# Minibinder mutations against a HemS/ChuX domain

The starting design is an 88-residue minibinder that lays its third strand alongside a strand of the target, a haemin-degrading HemS/ChuX domain-containing protein from the TACK group. All structures and binding effects described here come from computer prediction, not from bench experiments.

Target sequence: MLFDLLSDIVANDDVLLIVKNNGATSETRSNSLSIRQKEKWITIGDNDGPAHMHVNSEKIKSAEFVQEVKPERTSFSVQFFDDNKERVLAAFFTKMYDDSKKLIPARKNAYDELKQKFSSKIKF

Starting design: GLRFVASVLGGTVEAVLLDPKGKVLETYRKRAKNLSTPANRVQALIDMLESFTDDDLKDMAGKYSPEAAKEARREFLAELRAELRRLQ

Structure prediction before any mutation:
Amino acid sequence: MLFDLLSDIVANDDVLLIVKNNGATSETRSNSLSIRQKEKWITIGDNDGPAHMHVNSEKIKSAEFVQEVKPERTSFSVQFFDDNKERVLAAFFTKMYDDSKKLIPARKNAYDELKQKFSSKIKF
Amino acid sequence: GLRFVASVLGGTVEAVLLDPKGKVLETYRKRAKNLSTPANRVQALIDMLESFTDDDLKDMAGKYSPEAAKEARREFLAELRAELRRLQ
């Protein structure tokens, strides 16, 4: 289930995969990335590519589709949590709005279809 | 020996490498374009399998020999190429 969710997310262009700790934030764009799994390790991006990450599937216990309404726009993300409910990884869908600041229907539909397929809150 | 299985999943190509008992050693997926016809879908699977480097195949093989993974790819590519000929 986790691999299928991440795979479907990465199949969408212009999603920022974010890993953040107290000292740094890494943001990797989904475009043209492969994804693979060997035992517990999920690898996003080619090892010889410009960026890749290794996700320990045993440390990801839940996921949530999160929409945060802000004055200028709504953010659309899928957030992944460990057994302490701390965020381990997040996927933020970018380019959700056109130049006129209107929500792009195809982008919203892609997000909503994933949410419907996997449920808004998921346990692994 | 080891065996590859490959398929198209809604705009994505997938390869699975299986050990002799049918256990999954690795699953690989990547978005692919131009999947509208059966021949294009088979060609996309061929392209994916051919894109694996020797290092990729060594890593996929794990405790098995890299040669076993190379042979598995060769065998499945032969099947895919035969299918492509039938479709064209």

Binder T27 and R29 pair backbone to backbone with target Q37 and I35. R29 also reaches a target helix, resting on F3, forming a salt bridge with D4 and hydrogen bonding to S7. Binder E26 forms a salt bridge with target R36, while binder L25 and M60 make backbone hydrogen bonds to target K38.

Each step mutates the template, meaning the best design so far, and is compared with it. The template changes only where stated. Residues belong to the binder unless marked as the target's.

## Step 1: T12L/Y28F/R31K/D59T

T12 grazes target A11, and Y28 lies on target S34 and R36. R31 hydrogen bonds to the target A11 backbone and pairs with target D13, while D59 skims target K38 and N47.

On the model's reading, the set is a gain for binding, and it becomes the template. L12 now packs on target A11, F28 keeps the ring's contacts, and K31 keeps the salt bridge without the hydrogen bond. The added hydrophobic packing may help, though no mutation is isolated.

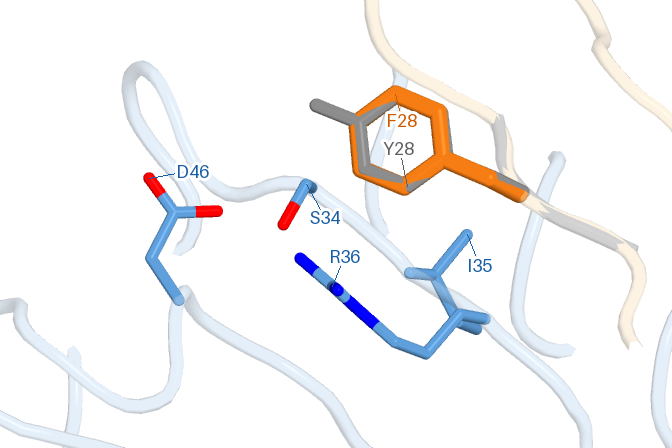
Y28F beside target S34, I35, R36 and D46, with the old side chain gray, the new one orange and the target blue. In every panel, a dashed line is a polar contact in that particular model; a bond that most other predictions lack is treated as absent in the text.

## Step 2: L25Q/R29Y

L25 makes a backbone hydrogen bond to target K38, and R29 engages target F3, D4, S7 and I35.

In the prediction, the pair renders the binder far less sticky, with no reliable placement on the target. Tyrosine cannot supply a positive charge to target D4, which is a plausible cause.

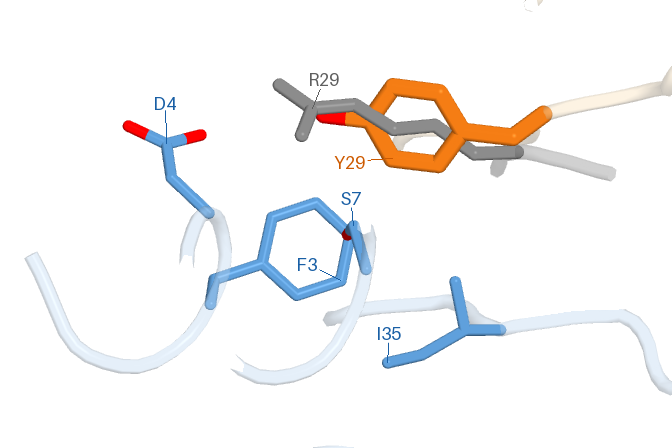
R29Y overlaid on the template's pose, near target F3, D4, S7 and I35.

## Step 3: D55S/R73K

D55 in helix 2 and R73 in helix 3 have no lasting contact with the target.

Binding is expected to stay about level with the template, which is retained. Neither new side chain engages the target, which probably explains the indifference.

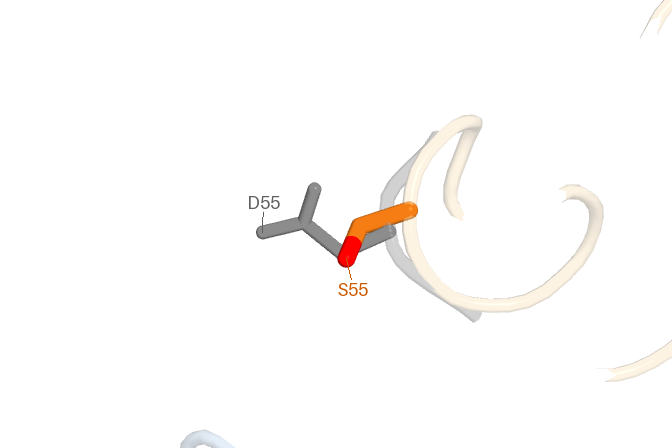
D55S, with no target residue close enough to draw.

## Step 4: E26Q/F28H/R29Q/D56G

E26 and D56 form salt bridges with target R36, F28 lies on target S34 and R36, and R29 pairs with target D4.

The model suggests this leaves the binder holding on far less tightly, and it finds no convincing pose. Removing the charged partners of both target R36 and D4 likely costs too much.

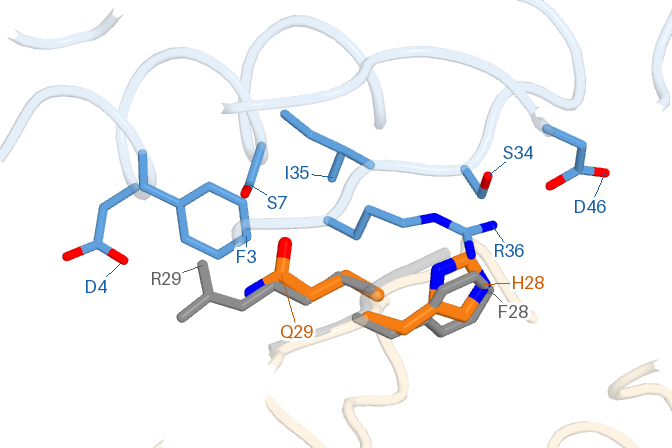
R29Q and F28H overlaid on the template's pose, near target F3, D4, S7, S34, R36 and D46.

## Step 5: L12F/D56E

L12 rests on target A11, and D56 pairs with target R36.

With L12F/D56E installed, the design is predicted to be an inferior binder. F12 reaches target S7 as well as A11, and K31 gains packing on target A11, but K30 leaves target S34. E56 keeps the salt bridge while coming close to target D46. Repulsion between those acids, or the bulk of F12, may be responsible.

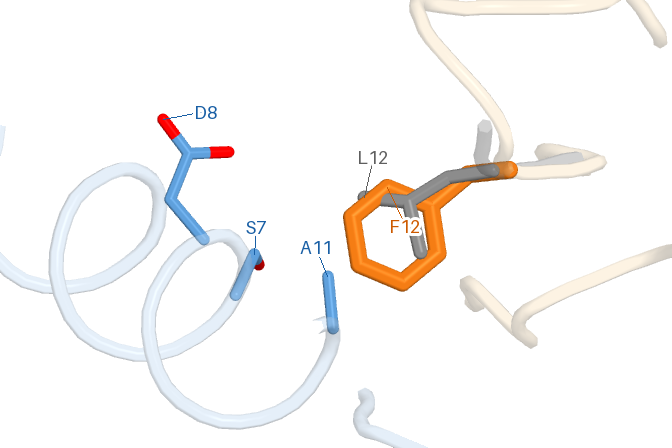
L12F beside target S7, D8 and A11.

## Step 6: F28R/R29E

F28 covers target S34 and R36, while R29 links the target's strand to its helix.

Set against the template, the variant's predicted binding is far worse, and its position is uncertain. In the template's arrangement, R28 would face target R36 and E29 would face target D4, so both probably meet a like charge.

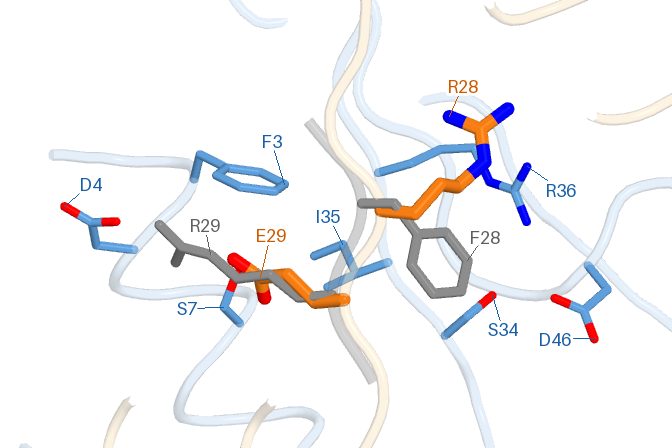
R29E and F28R overlaid on the template's pose, near target F3, D4, S7, S34 and R36.

## Step 7: A44G/L49V/Y64H/A78G

A44 and L49 sit in helix 1, Y64 in a loop and A78 in helix 3, none in steady contact with the target.

By the model's account, this is a large loss for binding. The new residues also stay off the target, and F28 loses its packing on target S34. That hardly explains so large a drop, but glycines can destabilize helices and may loosen the fold behind the binding strand.

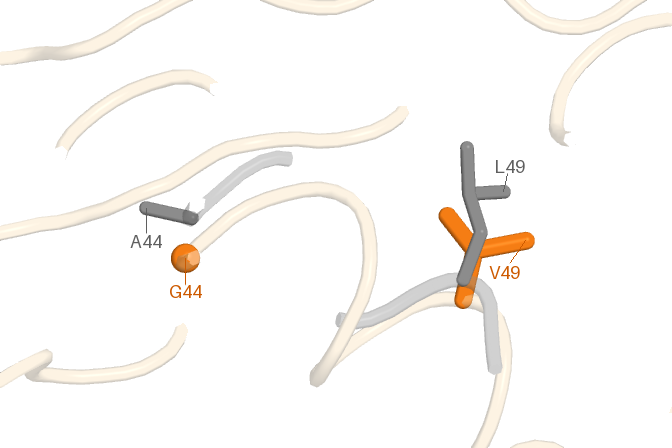
A44G and L49V, with no target residue in range.

## Step 8: L12I/L25I/E26L/M60Q

L12 rests on target A11, L25 and M60 make backbone hydrogen bonds to target K38, and E26 contacts target R36 and K38.

These mutations make the modelled binder much less sticky, and no dependable pose emerges. Leucine cannot form a salt bridge with target R36, one likely contributor.

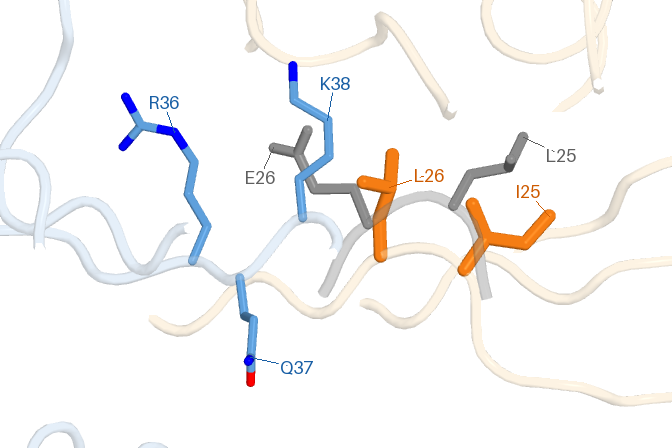
E26L and L25I beside target R36, Q37 and K38.

## Step 9: F28Q/A32S/T37S/A69I

F28 lies on target S34 and R36. A32 and T37 in loops, and A69 in helix 3, make no stable target contact.

Binding is expected to fall sharply relative to the template. Q28 retains only target R36, and although K31 gains packing on target A11, the links from L25 to target K38 and from D56 to target R36 disappear. The ring may help seat this whole region.

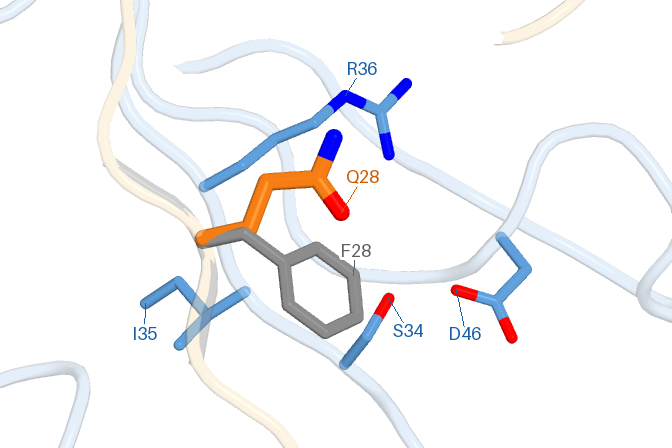
F28Q beside target S34, I35, R36 and D46.

## Step 10: E26K/F28T/R29E/D56S

E26, F28 and D56 surround target R36, and R29 pairs with target D4.

The prediction is that this leaves the binder gripping far less tightly, without a settled position. The charge reversals at 26 and 29 probably turn attraction into repulsion, and the ring and the acid at 56 go too.

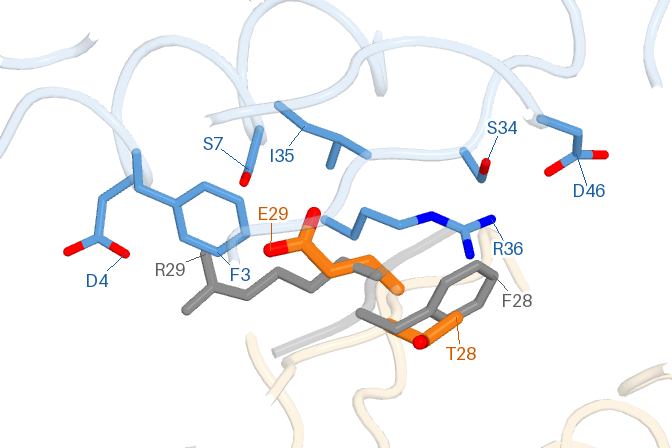
R29E and F28T overlaid on the template's pose, near target F3, D4, S7, S34 and R36.

## Step 11: T27V/F28H/K30R/M60L

T27 rests on target F3 and pairs with the target Q37 backbone. F28 covers target S34 and R36, K30 touches target S34, and M60 makes a backbone hydrogen bond to target K38.

With these installed, the model expects a much poorer binder and cannot place it reliably. All the charges are essentially preserved, so side-chain shape may matter too, perhaps the smaller, more polar ring at 28.

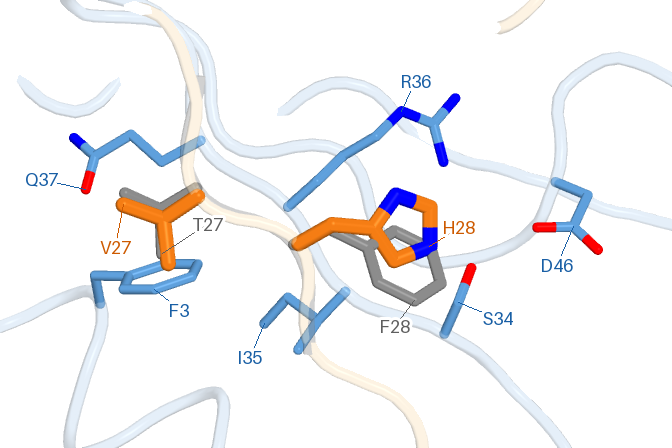
T27V and F28H beside target F3, S34, I35, R36, Q37 and D46.

## Step 12: G11P/D55S

Neither G11, in the loop before L12, nor D55 holds a steady contact with the target.

Compared with the template, this variant is predicted to bind better, and it becomes the new template. P11 just brushes target A11, and S55 stays clear. Since D55S was part of the neutral step 3, proline is the likelier contributor, possibly by stiffening the loop, though it is never tested alone.

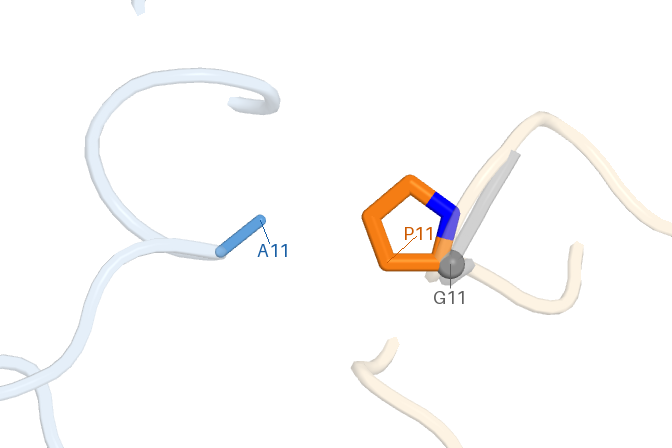
G11P beside target A11.

## Step 13: F28Y/N40H/E75A/F76K

F28 lies on target S34 and R36. N40 in helix 1, and E75 and F76 in helix 3, do not steadily touch the target.

As modelled, the set is a gain for binding, and it is carried forward as the template. Y28 keeps the same partners, the helix positions stay off the target, and K31 gains packing on target A11. The contacts say little about the cause. The opposite swap at 28 accompanied the predicted gain in step 1, so both rings appear acceptable.

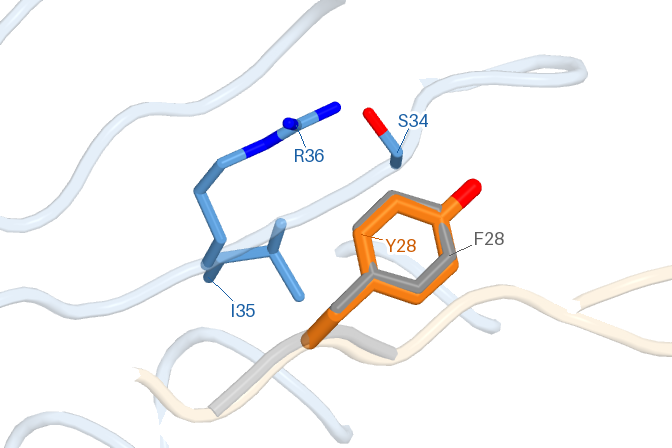
F28Y beside target S34, I35 and R36.

## Step 14: L12K/Y28W/R29Q/K30W

L12 by now packs on target S7 and A11. Y28 and K30 flank target S34, and R29 pairs with target D4.

The combination renders the binder far less sticky in the model, with no trustworthy pose. Glutamine gives up the salt bridge, and the tryptophans may crowd the paired strands.

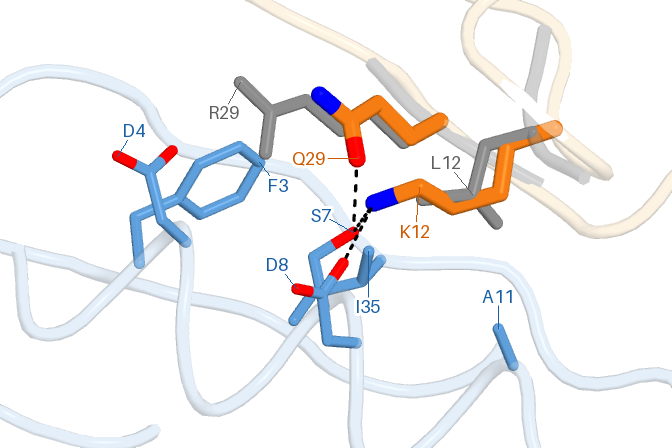
R29Q and L12K beside target F3, D4, S7, D8, A11 and I35.

## Step 15: L25Y/T27Y/Y28N/T59W

L25 makes a backbone hydrogen bond to target K38, which T59 only skims. T27 meets target F3 and Q37, and Y28 covers target S34 and R36.

Binding is expected to drop steeply, and the model cannot settle on an arrangement. A tyrosine at 27 may not fit against target F3, while asparagine removes the ring at 28.

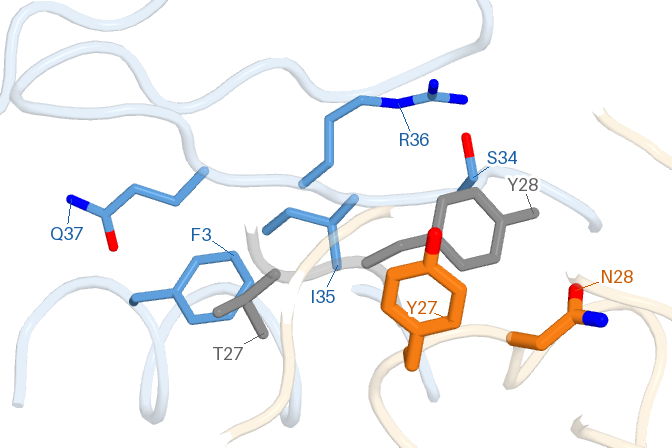
T27Y and Y28N overlaid on the template's pose, near target F3, S34, I35, R36 and Q37.

## Step 16: L12F/E26D/K30E/T59W

L12 lies on target S7 and A11, and E26 contacts target R36 and K38. K30 rests on target S34, and T59 grazes target K38.

By prediction, this leaves the binder attached much less tightly. F12 keeps the same partners and W59 packs on target K38, but D26 loses the salt bridge and E30 only brushes target S34. Aspartate has the same charge as glutamate but seems too short here.

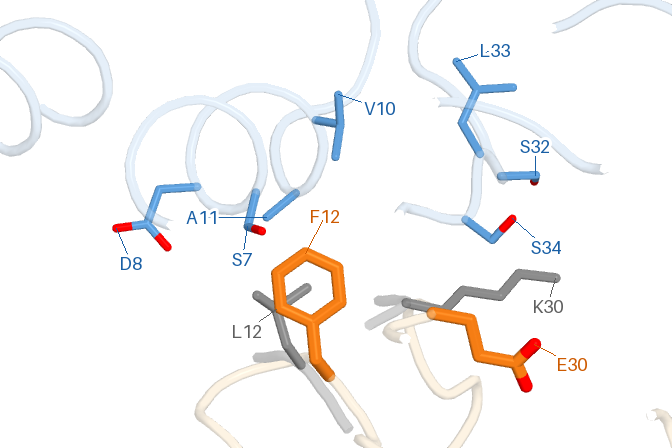
L12F and K30E beside target S7, D8, A11, S32, L33 and S34.

## Step 17: L12A/K30M

L12 packs on target S7 and A11, and K30 on target S34.

With L12A/K30M in place, the design is expected to be a far weaker binder. M30 still rests on target S34, whereas A12 no longer reaches the target. Lost packing at 12 is the visible explanation, though the missing charge at 30 could also count.

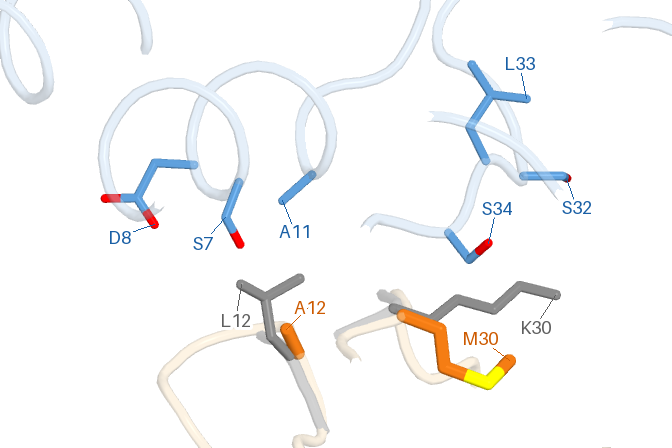
K30M and L12A beside target S7, D8, A11, S32, L33 and S34.

## Step 18: E26Q/Y28W/R29Q/K30Y

E26 and R29 form salt bridges with target R36 and D4 respectively, while Y28 and K30 lie on target S34.

Measured against the template by prediction alone, binding is judged far worse, and the pose is unresolved. The glutamines neutralize both pairings, which larger aromatics probably cannot make up for.

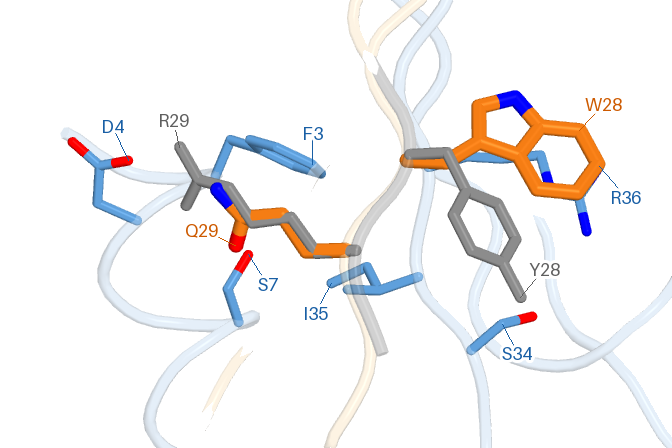
R29Q and Y28W overlaid on the template's pose, near target F3, D4, S7, S34, I35 and R36.

## Step 19: L25M/E26Q/K30V/K31I

L25 makes a backbone hydrogen bond to target K38, and K30 touches target S34. E26 and K31 pair with target R36 and D13 respectively.

In the model's view, this is a large loss for binding. Q26, V30 and I31 still pack on target K38, S34 and A11, but both salt bridges vanish and M25 merely grazes target K38. D56 also lets go of target R36, and M60 of target K38. Packing apparently cannot replace this polar network.

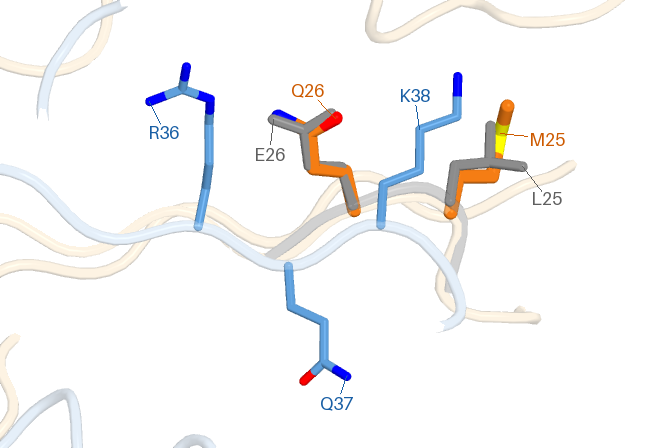
E26Q and L25M beside target R36, Q37 and K38.

## The resulting design

The best design is the step 13 template, predicted to bind far better than the start, with a confidently modelled interface. It carries G11P/T12L/R31K/N40H/D55S/D59T/E75A/F76K, and position 28 is back to tyrosine.

Final sequence: GLRFVASVLGPLVEAVLLDPKGKVLETYRKKAKNLSTPAHRVQALIDMLESFTDSDLKTMAGKYSPEAAKEARRAKLAELRAELRRLQ

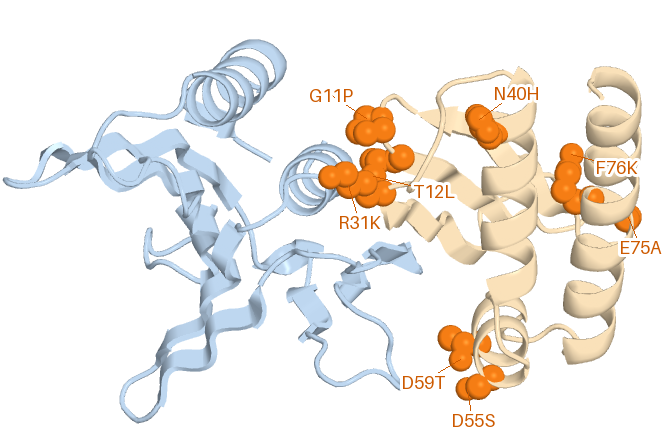
The final complex, with the target pale blue, the binder pale orange and the side chains that differ from the start as orange spheres.

## What the target wants

The predictions favor a binder strand that pairs with target I35 and Q37 through positions 29 and 27, with backbone hydrogen bonds to target K38 from positions 25 and 60. Matched charges surround this pairing: R29 for target D4, E26 and D56 for target R36, and lysine or arginine at 31 for target D13. Every variant replacing R29 or E26 is predicted to bind far worse, although each also carries other mutations.

For packing, the predictions favor phenylalanine or tyrosine at 28 over target S34 and R36, and leucine at 12 against target S7 and A11, with proline before it. Threonine at 27, on target F3, and lysine at 30, on target S34, are best kept.

They disfavor neutralizing or reversing the paired charges, shortening E26, bringing an acid close to target D46, and adding bulky aromatics along the strand. Glycines in the binder's helices also look risky, even away from the interface.